The starting design is a 67-residue helical minibinder that rests its second and third helices against strands and loops of flavin reductase. Every structure and binding outcome here is a computed estimate, not a measurement.

Target sequence: MDRTHEDSLTERYRELSDDIAAAVAVVSVKRGTALHAITVDSFLDVSYDPPTMAVSIYGGSRMMESLEMSDHYAISLLNSSQRDVSERLGASGQPLYGSLKGIDTFPAPHSGQPVLTDAIAWFELRQTQTLEIATHYLVVGEVVSMGTGVNSSKSKPLLRWRKGYGTIGPR

Starting binder: MMTREERRRIIMELLGLTEEEYEEYFEEFYEYALDTYEALRAKGYSEEEARKFIRDIFESYKLHKAR

In silico complex, binder last:
């Protein structure tokens, strides 16, 4: 394969950006009668007042299509026991629908968007703004309901670093 | 069929409400809370787990409504 300047630059950026340690979450949304969800690590809390979050979604993705069809969505923060959930929902080639089969969810109170029952924390969001940035969209939402998962008090976060998973260590 | 009074009592126990608090908050959330509690119980979660989960959501809901 012939390397180009663009391929080499993108490759170098990927190499260095792998050092971004990140919490892992699932973005989820209803699509018709089915539930659609993907793993993300490109999200942030934007503001405490009003409570506001943002997530970066690839513009060509099926998830972006689903988000364009819905005013609401959910974000569930994963715990350290949910590595298998993260790997499953982050894998390429997953079915568009039925990806949450076997993963326990409940409908959020305002819009019924699916939330992972075992999440450390979860947020139901109403879209307020979407910005096109390079190949992605930054989808911004105001939190309209939120909570913790059923067993969250005993949970540590799932973290991703250098293509590996871990959690927070002792101090 | 559950009467309105029976439903009210169950919701008050589920959310830990006094009668004054019950009258203050929205009926639509109460229906959601009961439905979600029953769904969690059917999935095998204990009464304690399901109740705690719903109460946590309710506390956040109250904070949003107080804005």

From helix 2, binder Y32 lies against target A108 and P109, while K43 forms a salt bridge with target D104. Helix 3 sets F53 against target F106, G149 and V150, and I57 against target W122. Binder D56, S60 and H64 hydrogen-bond to the backbone of a target strand.

## Candidate 1

Would the binder lose its grip with Y32R and D56E? Yes, its predicted grip loosens sharply. Y32 hydrogen-bonds to the backbone of target P107, and D56 to target T148. With both replaced, the binder has no reliable placement, and neither substitution can be blamed alone.

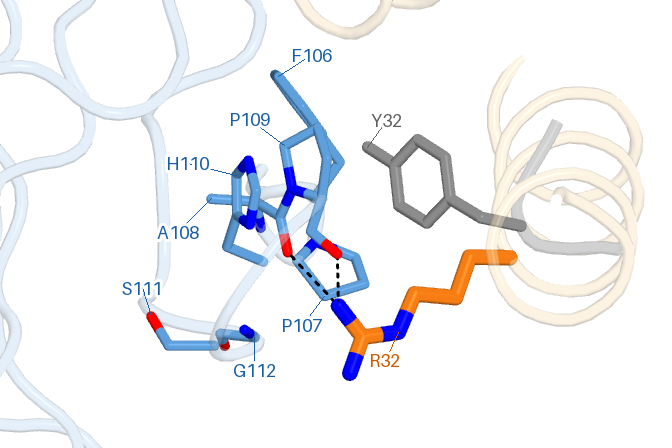
Y32R beside target residues F106 to G112, with the old side chain gray, the new one orange and the target blue. Here and below, any dashes link polar atoms that lie close in one sampled model; only those that persist from model to model count as bonds in the text.

## Candidate 2

Is binding preserved, improved or reduced by Y32R and A39S? Greatly reduced, the prediction says. A39 has no steady target contact, so losing the ring that covers target A108 and P109 is the likelier cause, though the complex is too uncertain to tell.

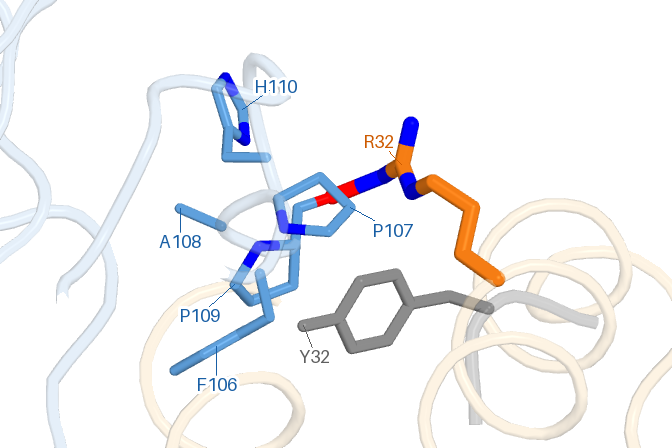
Y32R near target residues F106 to H110.

## Candidate 3

Weaker or stronger: the binder with Y32V, E49T and F53H? Much weaker, as modelled, with no clear way to dock. All three original residues touch the target. Polar histidine may suit target F106 and V150 poorly, but the shorter side chains at 32 and 49 could matter too.

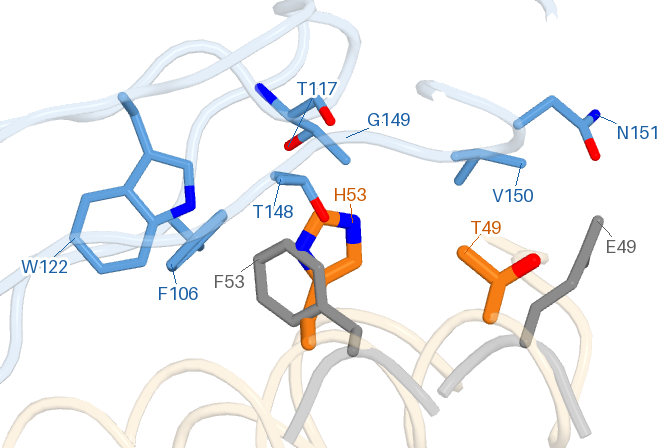
F53H and E49T near target F106, G149 and V150.

## Candidate 4

What would you expect from A39S and D56E? Expect weaker binding. S39 stays off the target. E56 keeps a hydrogen bond to target T148 but loses the one to its backbone, perhaps because glutamate is longer. Binder I57 gains contact with target F106, apparently without making up the difference.

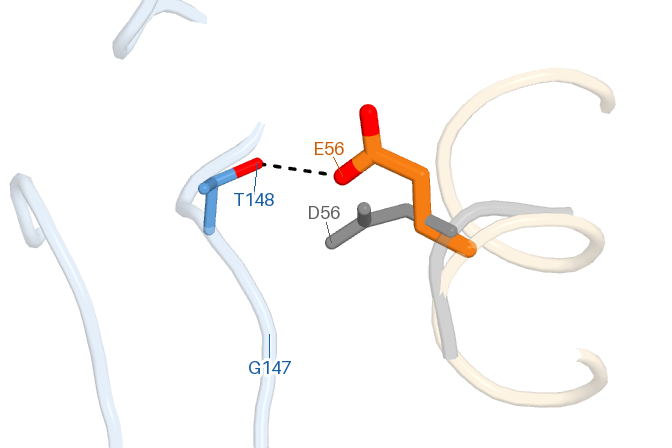
D56E beside target G147 and T148.

## Candidate 5

Does the binder gain or lose affinity with F29A and A39S? It loses a great deal of predicted affinity and has no dependable position on the target. F29 only grazes target P109 and A39 has no steady partner, so the old contacts hardly explain the drop.

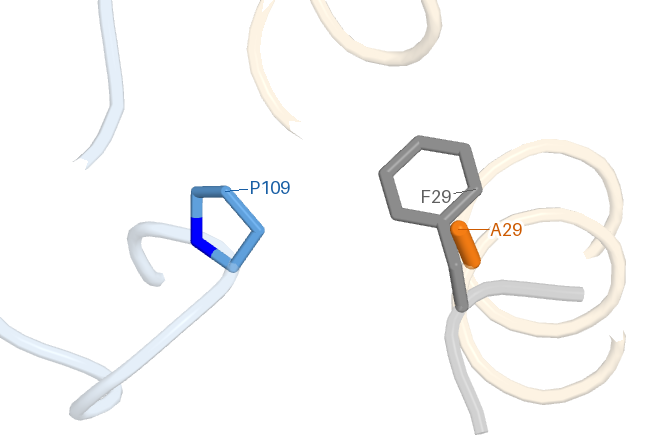
F29A next to target P109.

## Candidate 6

Would E49Y and R67H loosen the binder's hold? Yes, the computed hold is far looser, and the docking is unresolved. E49 rests on target V150, while R67 just brushes target P50. A bulky tyrosine might not fit beside V150, but its effect is not isolated.

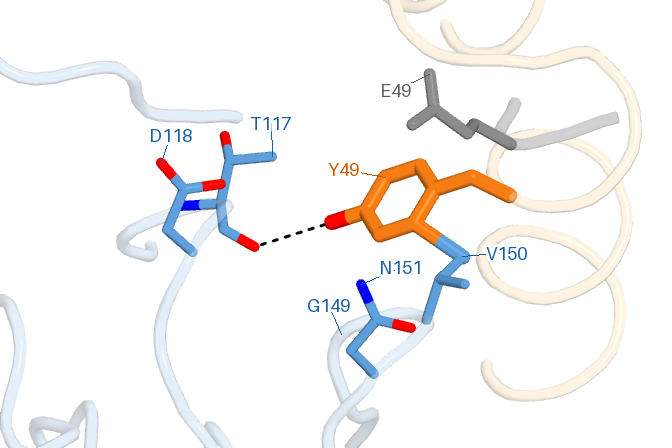
E49Y near target T117, V150 and N151.

## Candidate 7

Do Y32F and L40I preserve, improve or reduce binding? They reduce predicted binding and leave the placement in doubt. Phenylalanine lacks the hydroxyl that presumably bonds Y32 to target P107. L40 only skims target T117, though beta-branched isoleucine could unsettle its helix.

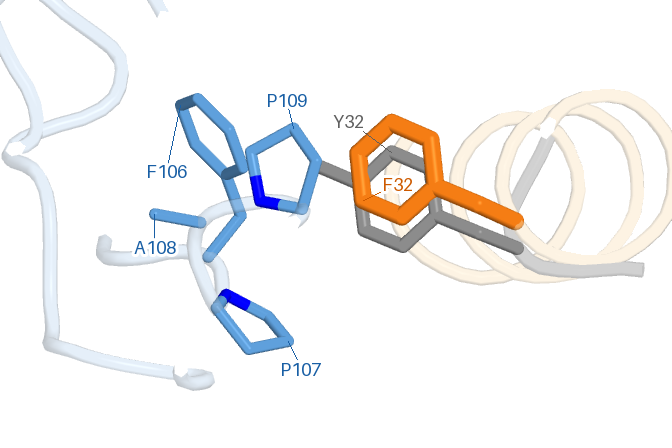
Y32F beside target residues F106 to P109.

## Candidate 8

Weaker or stronger with M2L and H64Y? Stronger, by prediction, and both substitutions carry forward into the best design so far. Position 2 has no steady target contact either way. Y64 still lies on target V144 but gives up histidine's contact with target M146 and its backbone hydrogen bond to target V143. Those contacts do not explain the gain.

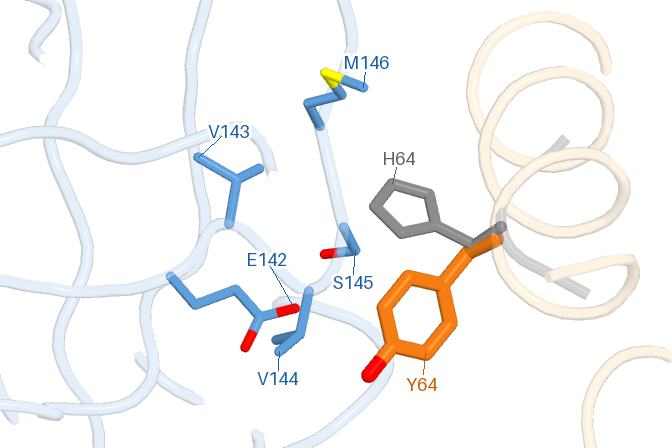
H64Y along target residues E142 to M146.

## Candidate 9

On this new background, would Y32R and D56E cost the binder its grip? Yes, the modelled grip again loosens badly, and no trustworthy complex emerges. Having L2 and Y64 apparently cannot offset changing the residues that bond to target P107 and T148.

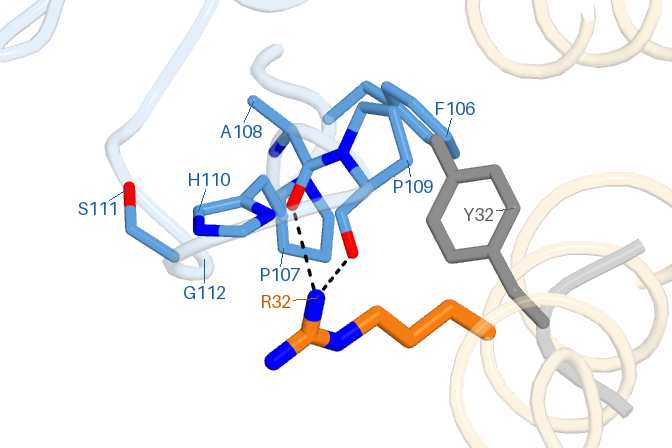
Y32R alongside target residues F106 to G112.

## Candidate 10

Is binding preserved, improved or reduced after Y32A, A33P and A39R? Severely reduced in the prediction, with no settled docking. Alanine removes the ring that meets target A108 and P109. Positions 33 and 39 have no steady target contacts to lose, but proline lacks a backbone NH and may disrupt helix 2.

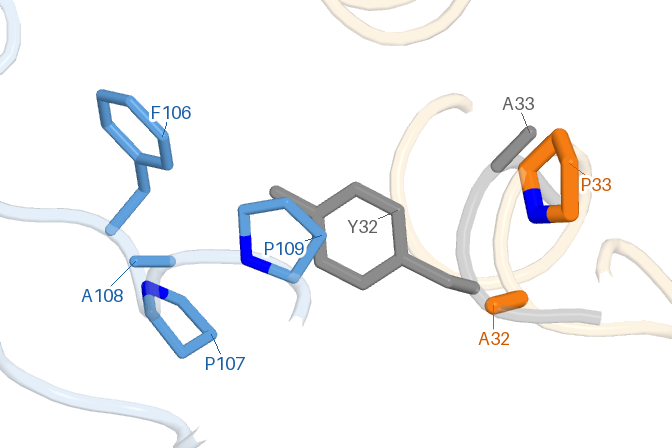
Y32A and A33P, laid onto the earlier design's pose, near target residues F106 to P109.

## Candidate 11

Weaker or stronger: the binder with Y32A and Y64H? Far weaker, as computed, and its position is uncertain. This strips the ring from beside target P109 and restores histidine near target V144. No proline is added here, which suggests that helix disruption need not be the whole story in the previous candidate.

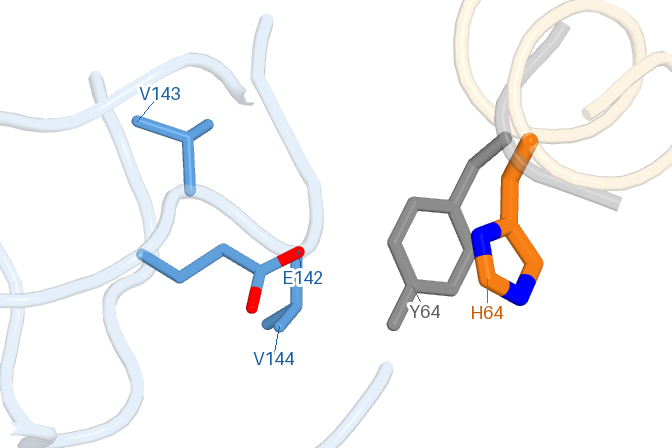
Y64H, laid onto the earlier design's pose, beside target E142, V143 and V144.

## Candidate 12

What should we expect from A33L, A39F and Y64H? Expect much weaker binding, without a convincing bound arrangement. Of the replaced residues, only Y64 steadily touches the target, at V144. Enlarging two alanines might also strain the binder's own packing.

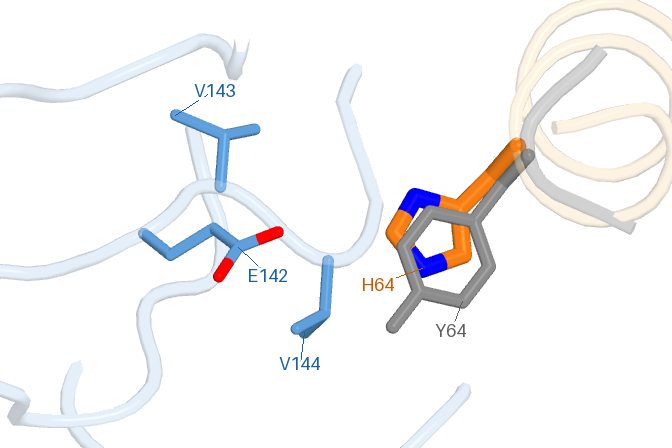
Y64H near target E142, V143 and V144.

## Candidate 13

Do Y30F and Y64H gain or lose affinity against the best design so far? They lose predicted affinity. Position 30 stays off the target, while H64 recovers its bond to target V143 and its contact with target M146. Alongside candidate 8, this hints that tyrosine is preferred despite fewer contacts, although neither comparison isolates it.

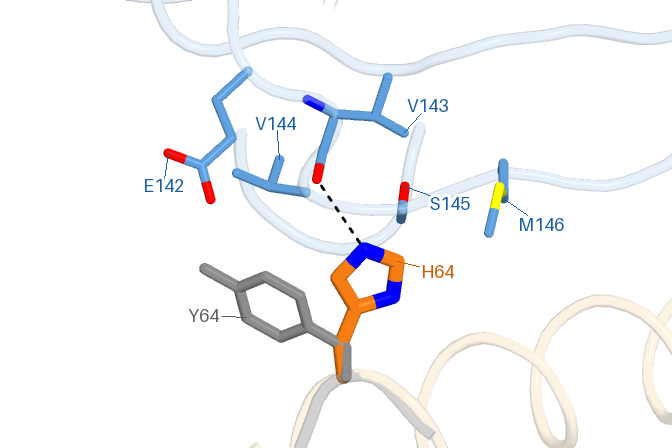
Y64H along target residues E142 to M146.

## Candidate 14

Would the binder lose its hold with K43Q and R67K? Yes, its predicted hold weakens drastically, leaving no clear placement. In the best design so far, K43 and R67 form salt bridges with target D104 and D49. Neutral glutamine cannot keep the first, and lysine may fall short of the second.

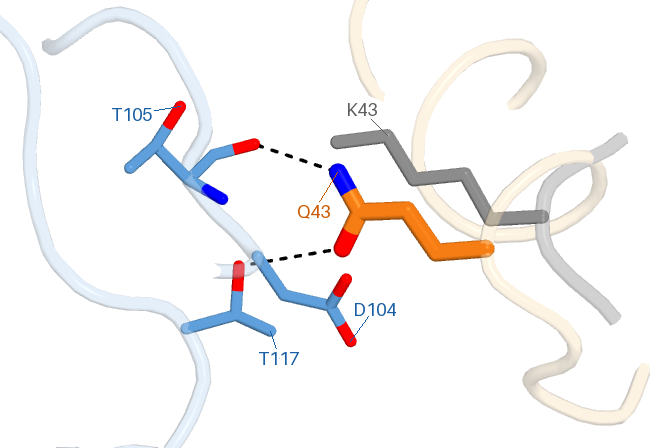
K43Q near target D104, T105 and T117.

## Candidate 15

Is binding preserved, improved or reduced with Y32R, A33L and A39S? Improved, according to the prediction, and all three are kept.

The binder shifts. R32 gives up tyrosine's hydrogen bond to target P107, lies along target P107, P109, S111 and G112, and bonds to the backbone of target P109 and H110. Arginine's reach and multiple donors seem to suit this loop, despite the like charge of nearby target K30. Binder T36 now meets target F106, and binder Y61 both touches and bonds to target H110. In exchange, binder K43 loses its bond to target T105, and binder Y45 lets go of target D104 and T117.

Neither L33 nor S39 steadily touches the target. L33 may help seat the arginine, but this design also differs from candidate 2 at positions 2 and 64.

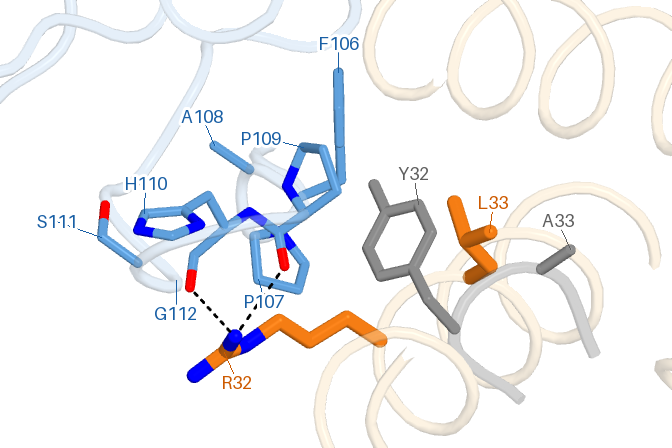
Y32R and A33L beside target residues F106 to G112.

## Candidate 16

Weaker or stronger with I10L and F29A? Stronger, as modelled, so both join the best design so far. Position 10 remains off the interface. A29 still touches target P109, and binder Y61 now reaches that proline too, possibly using space the ring vacates. F29A was part of a large predicted loss in candidate 5, so its effect may depend on context.

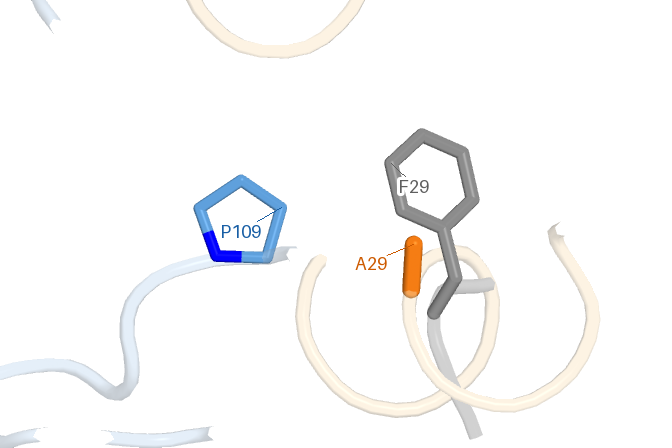
F29A beside target P109.

## Candidate 17

What would you expect from T18S and D56E? Expect weaker binding. Position 18 has no steady target contact before or after. By now D56 has none either, and E56 only grazes target T148, so the contacts offer little explanation.

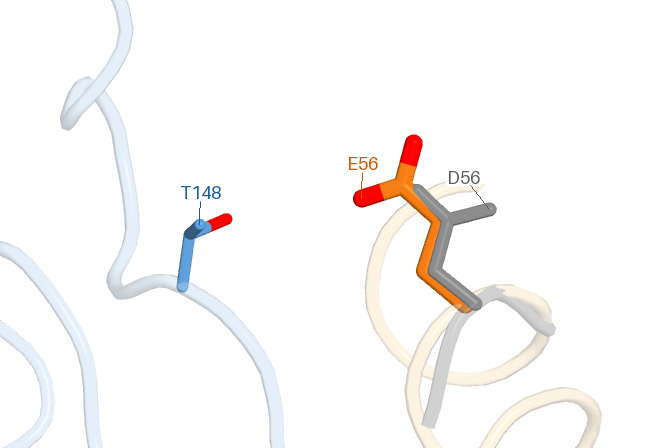
D56E next to target T148.

## Candidate 18

Is affinity gained or lost with I57A and K62R? Predicted affinity is lost. I57 nestles among target F106, P109 and W122, whereas alanine reaches only W122. Position 62 stays off the target. Binder S60 and Y64 pick up target S145 and E142, respectively, while binder Y61 loses S145. Thinner hydrophobic packing is the likeliest cause.

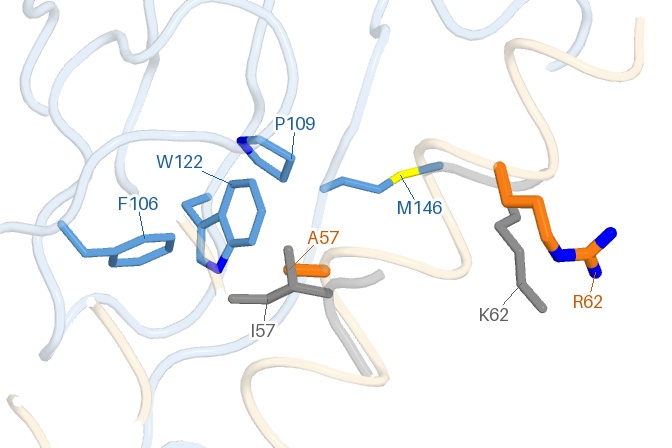
I57A and K62R with target F106, P109, W122 and M146.

## What this target wants

The best design overall is candidate 16, carrying M2L, I10L, F29A, Y32R, A33L, A39S and H64Y. It is predicted to bind far better than the start, with a confidently modelled interface.

Final binder: MLTREERRRLIMELLGLTEEEYEEYFEEAYERLLDTYESLRAKGYSEEEARKFIRDIFESYKLYKAR

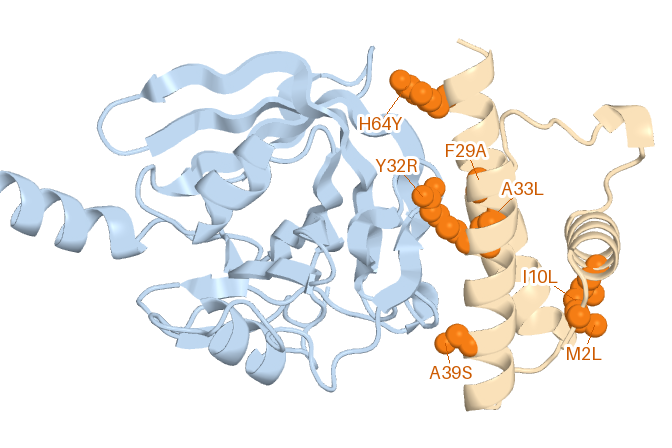
The final complex, with the target pale blue, the binder pale orange and side chains that differ from the start as orange spheres.

The predictions favor a hydrophobic center, with binder F53 and I57 covering target F106, P109, W122 and V150. Around it, they favor positive side chains at binder 43 and 67 for target D104 and D49, serine at 60 for the backbone of target M146, and tyrosines at 61 and 64 for target H110 and V144. The target loop around P109 suits a small residue at binder 29 and arginine at 32, though that arginine succeeds only alongside L2, L33, S39 and Y64.

The predictions argue against shrinking 32 or 57 to alanine, putting histidine at 53, neutralizing 43, lengthening 56 to glutamate or placing proline in helix 2. Each of those changes comes bundled with others, so treat them as cautions and judge every substitution in the design that carries it.